# Editing a minibinder against a DNA-binding response regulator

A glycine lies at the centre of the binding site on this target, a bacterial DNA-binding response regulator. With no side chain, it leaves a low spot on a helix among valines and leucines, with histidines and charged residues nearby.

Target sequence: MPKLRILIADDHEVVRHGLRVLLESRPGWEVCGEAADGWEAVSKVSDLKPDIVALDIGMPNLNGLDAARQILRRAPHQKILFMTIYESEQVIRAVRETGARGLILKSDAARELMNAVEALQHNSTFFSTRVAQTCFSTSLRGRHRSNGKDVLTRRERQVVQLLAEGKSTKEVALILQLSVKTAETHRSNIMGKLGLHSISEVVLYAVRNNIVQALSPSAPALNLEDQPSDDDEIPTSTAAASGASLAE

Starting binder, 64 residues: MSIRELVRRIPKIADRNSDPRKALREVFELILEFIDESDDPEDDEEADRAFKEFVRALRRRSRR

In silico complex, binder last:
Amino acid sequence: MPKLRILIADDHEVVRHGLRVLLESRPGWEVCGEAADGWEAVSKVSDLKPDIVALDIGMPNLNGLDAARQILRRAPHQKILFMTIYESEQVIRAVRETGARGLILKSDAARELMNAVEALQHNSTFFSTRVAQTCFSTSLRGRHRSNGKDVLTRRERQVVQLLAEGKSTKEVALILQLSVKTAETHRSNIMGKLGLHSISEVVLYAVRNNIVQALSPSAPALNLEDQPSDDDEIPTSTAAASGASLAE
Amino acid sequence: MSIRELVRRIPKIADRNSDPRKALREVFELILEFIDESDDPEDDEEADRAFKEFVRALRRRSRR
């Protein structure tokens, strides 16, 4: 009998270990691979062709929502089960728009993982009652603006994520295989598009829009110390930020 | 909760649960709560070591 092949993607080793032990406790299921970030998840889906991907949303480098978008673009029938720290309406809507087959709260994974994977194995979906109500309400409202696309392009979301994680523009360029000039252009376009004036505001935007997930909000301000101030400050000339002394 | 408290609690959950699946679920649930509160990679590694030891102990119990 062929085993159900499951890929797990989560940035915490102990979480991946617990997920593996739970999943492989079921005869006929096997974890065929693990991933620690979204790029690794995309690559391993291509290489391993798992039956189901259990995918954390809040991964570094490429978050799980954006990883799923890449996976489903190439493999539209791939069964994806998301795990999330929290189930805001924005997260639920984003998950639905990807075409994923399920969503569980990460803290509930010990209780719900096995049932969720079983549902996906049998071509069902697995969503909480709250998720189902959100999907139903959106459908009843009709008039989807199709502008449910983010204000940012897919590349711009990737740049925002890396900036929010404390990467310099040079590091962003290296990771995304862009020239530094192109990465600077993306950064400038993002700041203009969103009306943002600092990296701190970029971090807040990323958290609010599920590009990164914060465990403790007391830490985000510290990332400013690693920013390459030269590249960040020059184009905006927020020297007008001396606006506290306007002539008017 | 601290990493020391987590490591202390795991064996107690194992001892109070004769059902290995229930013990595993309760321990993993505790680890997930800890990870949700922690952002220290060294604590994550220590949690994983404690979990590995728990799983090994659980499997020895079950094979008997």
């Amino acid at each position: 009998m062929p085993k159900l092949r499951i890929l797990i993607a989560d940035d915490h080793e102990v979480v991946r270990h617990g997920l593996r032990v739970l999943l492989e406790s079921r005869p006929g299921w096997e974890v065929c691979g693990e991933a620690a970030d979204g790029w690794e998840a995309v690559s391993k889906v291509s290489d391993l062709k798992p039956d189901i991907v259990a995918l954390d949303i809040g991964m570094p480098n490429l978050n799980g929502l954006d990883a799923a978008r890449q996976i489903l673009r190439r493999a539209p029938h791939q069964k994806i089960l998301f795990m999330t720290i929290y189930e805001s309406e924005q997260v639920i809507r984003a998950v639905r728009e990807t075409g994923a087959r399920g969503l569980i709260l990460k803290s509930d994974a010990a209780r719900e993982l096995m049932n969720a994977v079983e549902a996906l194995q049998h071509n069902s979906t697995f969503f909480s009652t709250r998720v189902a109500q959100t999907c139903f309400s959106t459908s009843l409202r009709g008039r989807h603006r199709s502008n449910g696309k983010d204000v940012l392009t897919r590349r711009e979301r990737q740049v925002v994520q890396l900036l929010a994680e404390g990467k310099s523009t040079k590091e962003v360029a290296l990771i995304l295989q862009l020239s530094v000039k192109t990465a600077e252009t993306h950064r400038s376009n993002i700041m203009g598009k969103l009306g943002l004036h600092s990296i701190s505001e970029v971090v807040l935007y990323a958290v609010r829009n599920n590009i990164v997930q914060a465990l403790s909000p007391s830490a985000p301000a510290l990332n400013l110390e690693d920013q390459p101030s030269d590249d960040d400050e020059i184009p905006t000339s927020t020297a007008a930020a001396s606006g506290a002394s306007l002539a008017e | 909760m601290s990493i020391r408290e987590l490591v202390r609690r795991i064996p107690k959950i194992a001892d109070r649960n004769s059902d290995p699946r229930k013990a595993l679920r309760e321990v993993f649930e505790l680890i997930l709560e800890f990870i949700d509160e922690s952002d220290d990679p060294e604590d994550d590694e220590e949690a994983d070591r404690a979990f590995k030891e728990f799983v090994r102990a659980l499997r020895r119990r079950s094979r008997r």

The binder meets the site with its second and third helices. Every structure and binding change here comes from computation on predicted interfaces, and none is measured. Each trial edits the baseline, meaning the best design so far.

1. R21L replaces the binder's Arg21, on helix 2, which only grazes the target's Ser25. Does the edit raise, lower or preserve predicted binding? It raises it. Leu21 makes light contact with the target's Leu22 and Ser25. So little new contact hardly explains the gain, which may owe more to removing a long, charged side chain from the edge of a nonpolar patch. R21L joins the baseline.

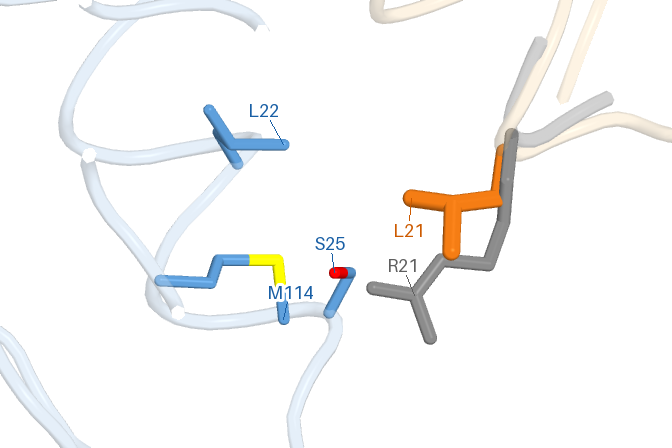
R21L near the target's Leu22, Ser25 and Met114, with the old side chain in gray, the new one in orange and target residues in blue. Here and below, any dashes link polar atoms that lie close in one sampled model; a bond that most other predictions lack is treated as absent in the text.

2. L32M changes the binder's Leu32, a helix 2 residue resting against the target's Val15. Is the variant predicted to strengthen or weaken binding? It is predicted to weaken it greatly. Met32 still meets Val15 and also reaches the target's Lys106, so lost contacts do not account for the drop. Branched leucine probably fits this spot more snugly than the longer, more flexible methionine. Leu32 stays.

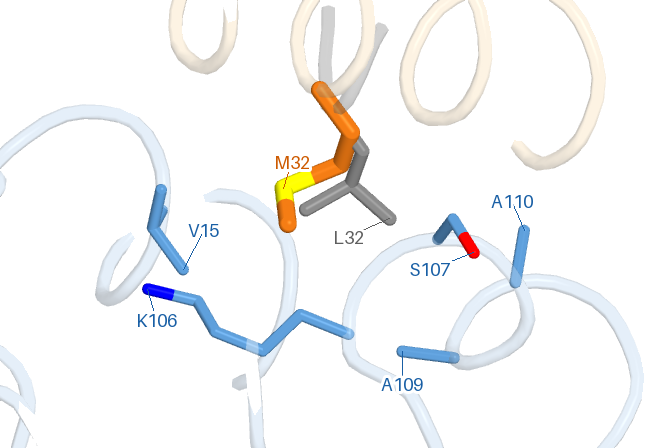
L32M with the target's Val15, Lys106, Ser107, Ala109 and Ala110.

3. L24Q alters the binder's Leu24, on helix 2, which lies against the target's Val21 and Leu22. Is predicted binding diminished in this variant? Yes, severely. The model can no longer place the binder with confidence, so there are no new contacts to interpret. A likely reason is that glutamine's amide gives up water and finds no hydrogen-bond partner on these two hydrocarbon side chains. The baseline keeps Leu24.

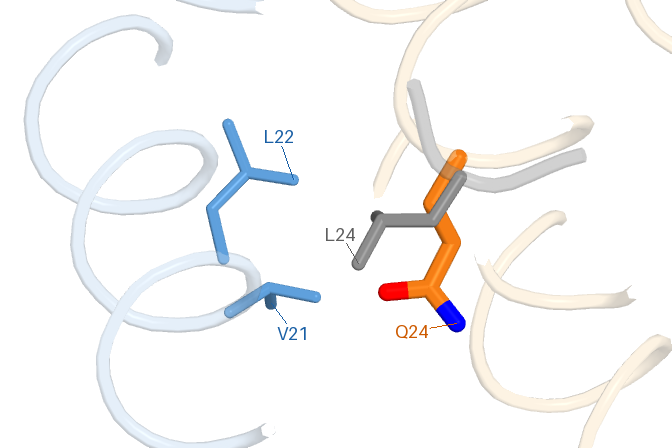
L24Q beside the target's Val21 and Leu22.

4. K52L swaps out the binder's Lys52, which leans from helix 3 onto the target's His17. Is the variant expected to bind worse? No, about equally. Leu52 touches the same histidine. Either lysine's carbon chain or a leucine can apparently supply this contact, and the positive charge seems to matter little. The edit is not carried forward.

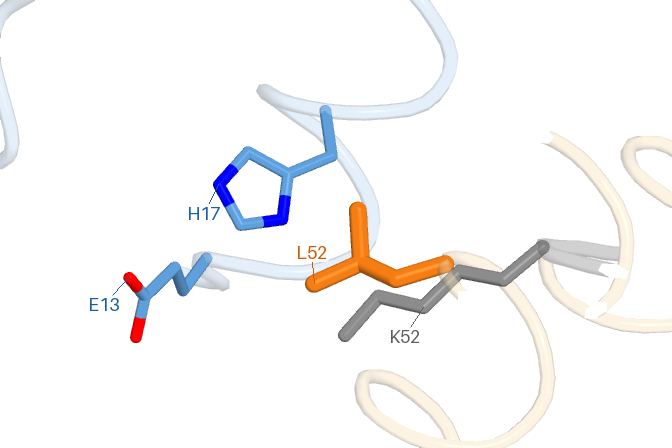
K52L near the target's Glu13 and His17.

5. D48H replaces the binder's Asp48, on helix 3, which touches the target's Val14, hydrogen-bonds to His17 and sits near the likewise negative Glu13. With this as the only difference from the baseline, would predicted binding remain the same? No, it would increase. His48 keeps the hydrogen bond and fits against Glu13, Val14 and His17, while the binder's Lys52 loses its contact with His17. The ring probably helps by relieving charge repulsion and offering a broader surface, though this trial cannot separate the two effects. The baseline becomes R21L/D48H.

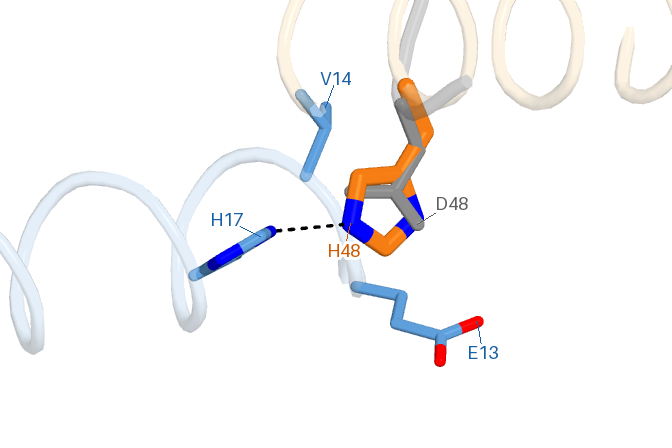
D48H with the target's Glu13, Val14 and His17.

6. L32E edits the binder's Leu32, which in the current baseline contacts the target's Val15 and Ala109. Does it leave predicted binding intact? No, it impairs it badly. No reliable bound arrangement emerges. Burying a carboxylate against valine and alanine is probably costly, and since nonpolar methionine also fares poorly here, the position seems to depend on shape as well as hydrophobicity. Leu32 is retained.

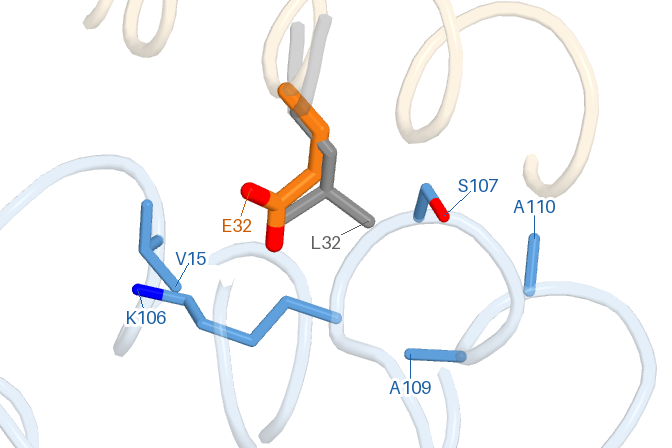
L32E among the target's Val15, Lys106, Ser107, Ala109 and Ala110.

7. E29R reverses the charge of the binder's Glu29, on helix 2, which forms a salt bridge with the target's Arg111. Does predicted binding rise, fall or hold? It holds. The bridge disappears and Arg29 only brushes the target's Ser107 and Ala110, while the binder's Arg25 gains a hydrogen bond to the backbone of Ala110. That bond may compensate, or the bridge may be worth little, as is common for ion pairs exposed to water. The baseline is unchanged.

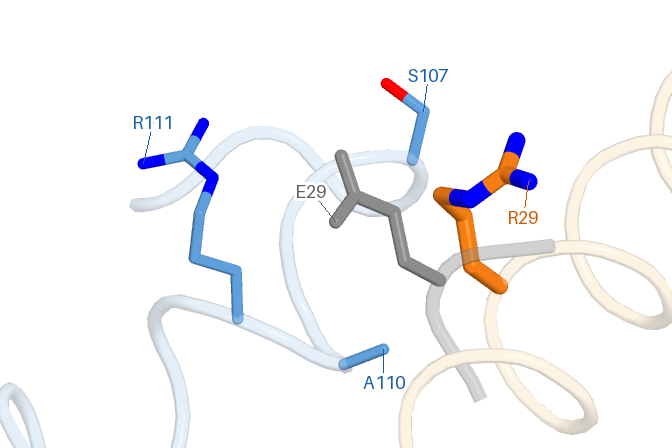
E29R near the target's Ser107, Ala110 and Arg111.

8. D44N neutralizes the binder's Asp44, a helix 3 residue in faint contact with the target's His12. Is this predicted to strengthen or weaken binding? Neither; predicted binding stays about the same. Asn44 skims the target's His12 and Val14. The two side chains are nearly equal in size, and charge seems to count for little at such a loose contact. Asp44 stays.

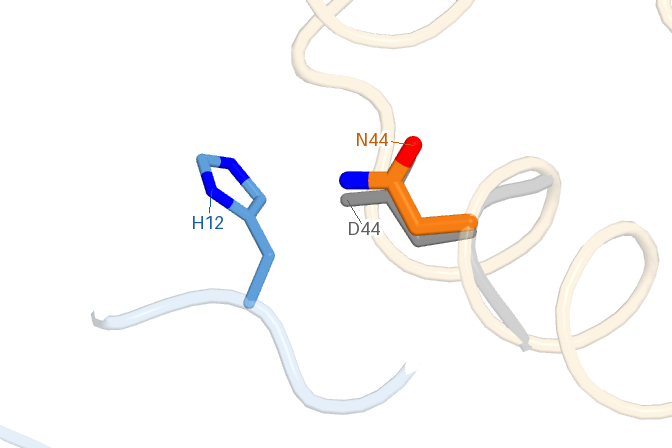
D44N beside the target's His12.

9. I35V shortens the binder's Ile35, on helix 2, which covers the target's His12, Val14 and Val15. Is binding diminished in the prediction? No, it is essentially undiminished. Val35 gives up Val14 but keeps His12 and Val15. Valine is still branched and nonpolar, and other binder residues also cover Val14, which may be why one carbon can be spared. The baseline keeps isoleucine.

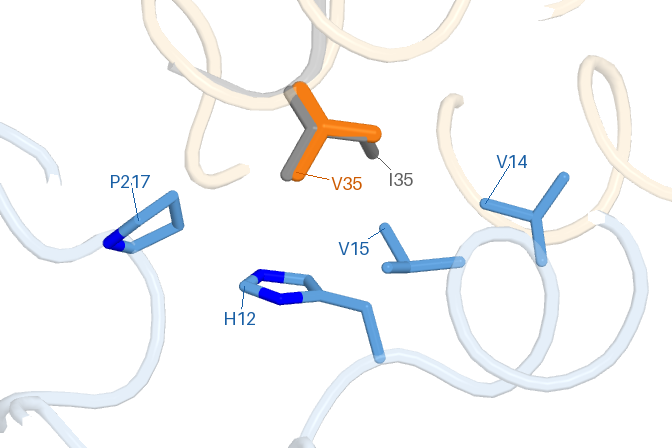
I35V with the target's His12, Val14, Val15 and Pro217.

10. R25E reverses the charge of the binder's Arg25, which from helix 2 lightly touches the target's Leu22, Ala110 and Met114. Is the variant expected to bind worse? No, about as well. Glu25 retains glancing contact with Leu22 and Ala110. Tolerance of either charge suggests that the tip of this side chain stays largely in water. The edit is set aside.

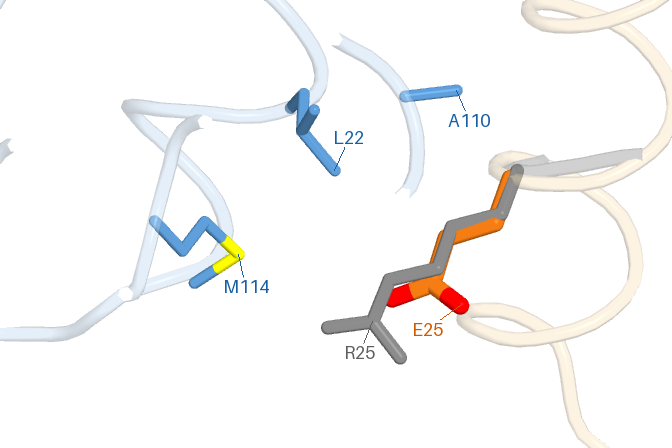
R25E near the target's Leu22, Ala110 and Met114.

11. L21S shrinks the binder's Leu21, which grazes the target's Leu22 and Ser25. If nothing else differed from the baseline, would predicted binding remain the same? Yes, roughly. Ser21 has no persistent contact with the target. This suggests that the gain in trial 1 comes from losing arginine more than from any packing by leucine. Leu21 remains in the baseline.

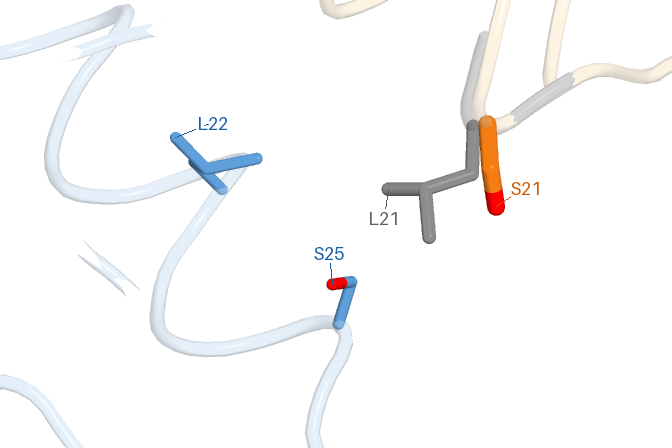
L21S beside the target's Leu22 and Ser25.

12. A47L enlarges the binder's Ala47, on helix 3, which just reaches the target's Val14. Does it leave predicted binding intact? Yes, essentially untouched. Leu47 also does no more than brush Val14, and elsewhere the binder's Arg25 picks up a hydrogen bond to the backbone of the target's Ala110. The extra bulk appears to find no pocket to fill. Ala47 is kept.

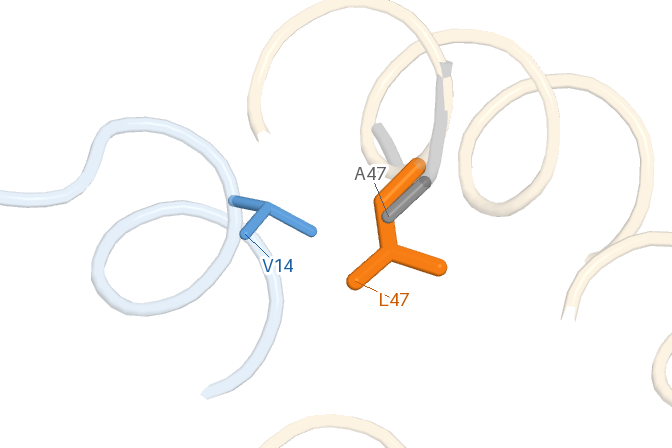
A47L next to the target's Val14.

13. D44E lengthens the binder's Asp44, which has only a slight contact with the target's His12. Does the edit raise, lower or preserve predicted binding? It preserves it. Glu44 settles against His12 and hydrogen-bonds to it, but the salt bridge between the binder's Glu29 and the target's Arg111 is lost. The changes may cancel, or both may be minor, which would fit the indifference seen in trials 7 and 8. The baseline stands.

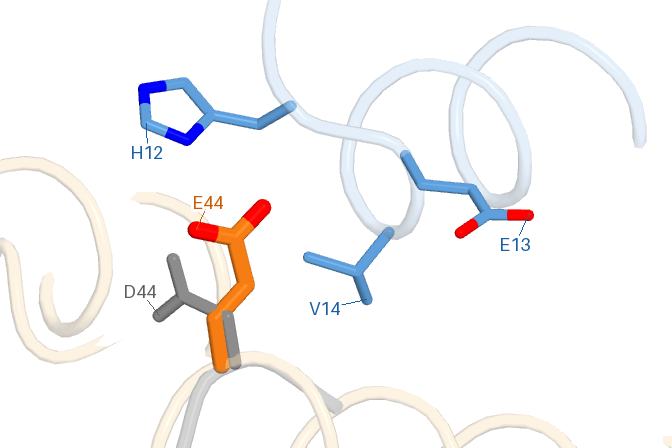
D44E with the target's His12, Glu13 and Val14.

14. R59Q removes the charge of the binder's Arg59, a helix 3 residue with no consistent target contact. Is the variant predicted to bind more strongly or more weakly? Neither; it comes out about the same. Gln59 also stays clear of the target, so the position probably lies outside the working interface. The edit is not adopted.

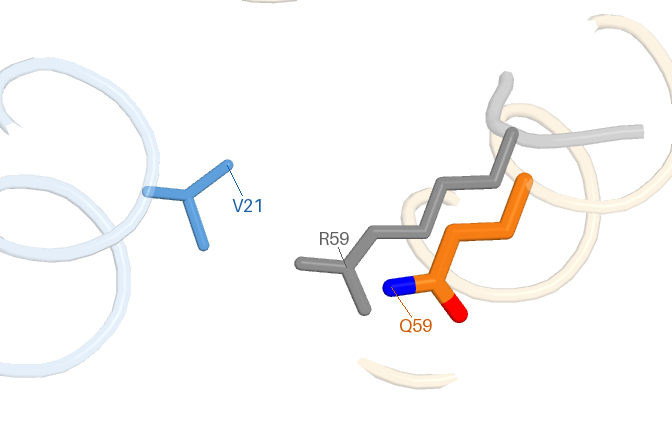
R59Q and the target's Val21.

15. F28Y adds a hydroxyl to the binder's Phe28, on helix 2, whose ring sits over the target's Gly18 and against Val15, Leu19 and Ala110. Is predicted binding diminished? Yes, sharply. Tyr28 keeps those contacts, adds the target's Leu22 and hydrogen-bonds to the backbone of Val15, while the binder's Ile35 loses its contact with Val15. The hydroxyl probably crowds a tight, nonpolar hollow and shifts the neighbouring packing, at a cost the hydrogen bond does not repay. Phe28 stays.

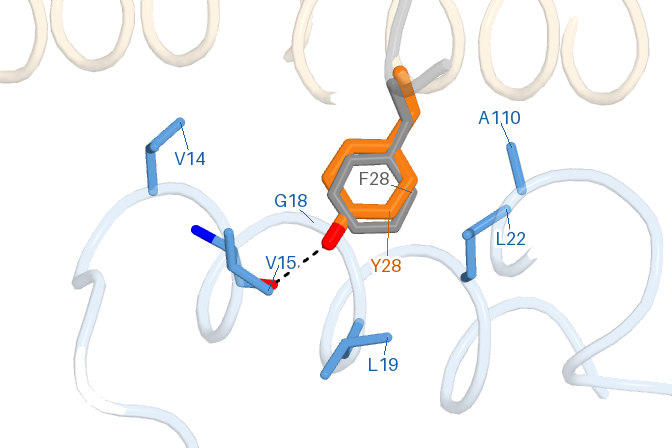
F28Y among the target's Val14, Val15, Gly18, Leu19, Leu22 and Ala110.

16. L24R puts arginine in place of the binder's Leu24, which rests on the target's Val21 and Leu22. Is the variant expected to bind worse? Yes, far worse. As with glutamine, the model finds no dependable way to seat the binder. Both results suggest that this patch needs a nonpolar partner and rejects polar groups, charged or not. Leu24 is retained.

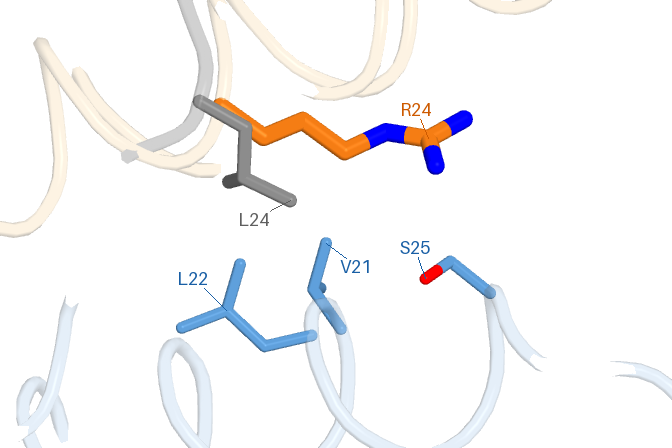
L24R with the target's Val21, Leu22 and Ser25.

The best design overall is R21L/D48H. Its interface is modelled with confidence, and its predicted binding is far better than that of the starting binder.

Final sequence: MSIRELVRRIPKIADRNSDPLKALREVFELILEFIDESDDPEDDEEAHRAFKEFVRALRRRSRR

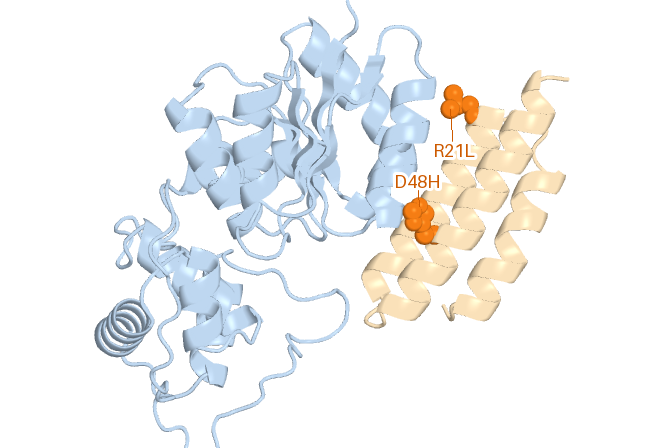
The whole final complex, with the target in pale blue, the binder in pale orange and the side chains changed by R21L/D48H as orange spheres.

The predictions favor a closely fitted nonpolar core on the binder's helix 2: Leu24 against the target's Val21 and Leu22, Phe28 in the hollow at Gly18, and Leu32 against Val15 and Ala109. Binder position 35 accepts isoleucine or valine. The binder's Ile31 and Phe51 also pack against the target's Val14, with Phe51 extending to His17 and Gly18, though neither is tested by an edit.

Around that core, the predictions favor histidine over aspartate at binder position 48, facing the target's Glu13 and His17, and an uncharged residue over arginine at position 21. Binder positions 25, 29, 44, 47, 52 and 59 tolerate the edits tried, without a predicted gain. They argue against polar or charged side chains at 24, methionine or glutamate at 32, and tyrosine at 28, even where such an edit adds a contact or a hydrogen bond.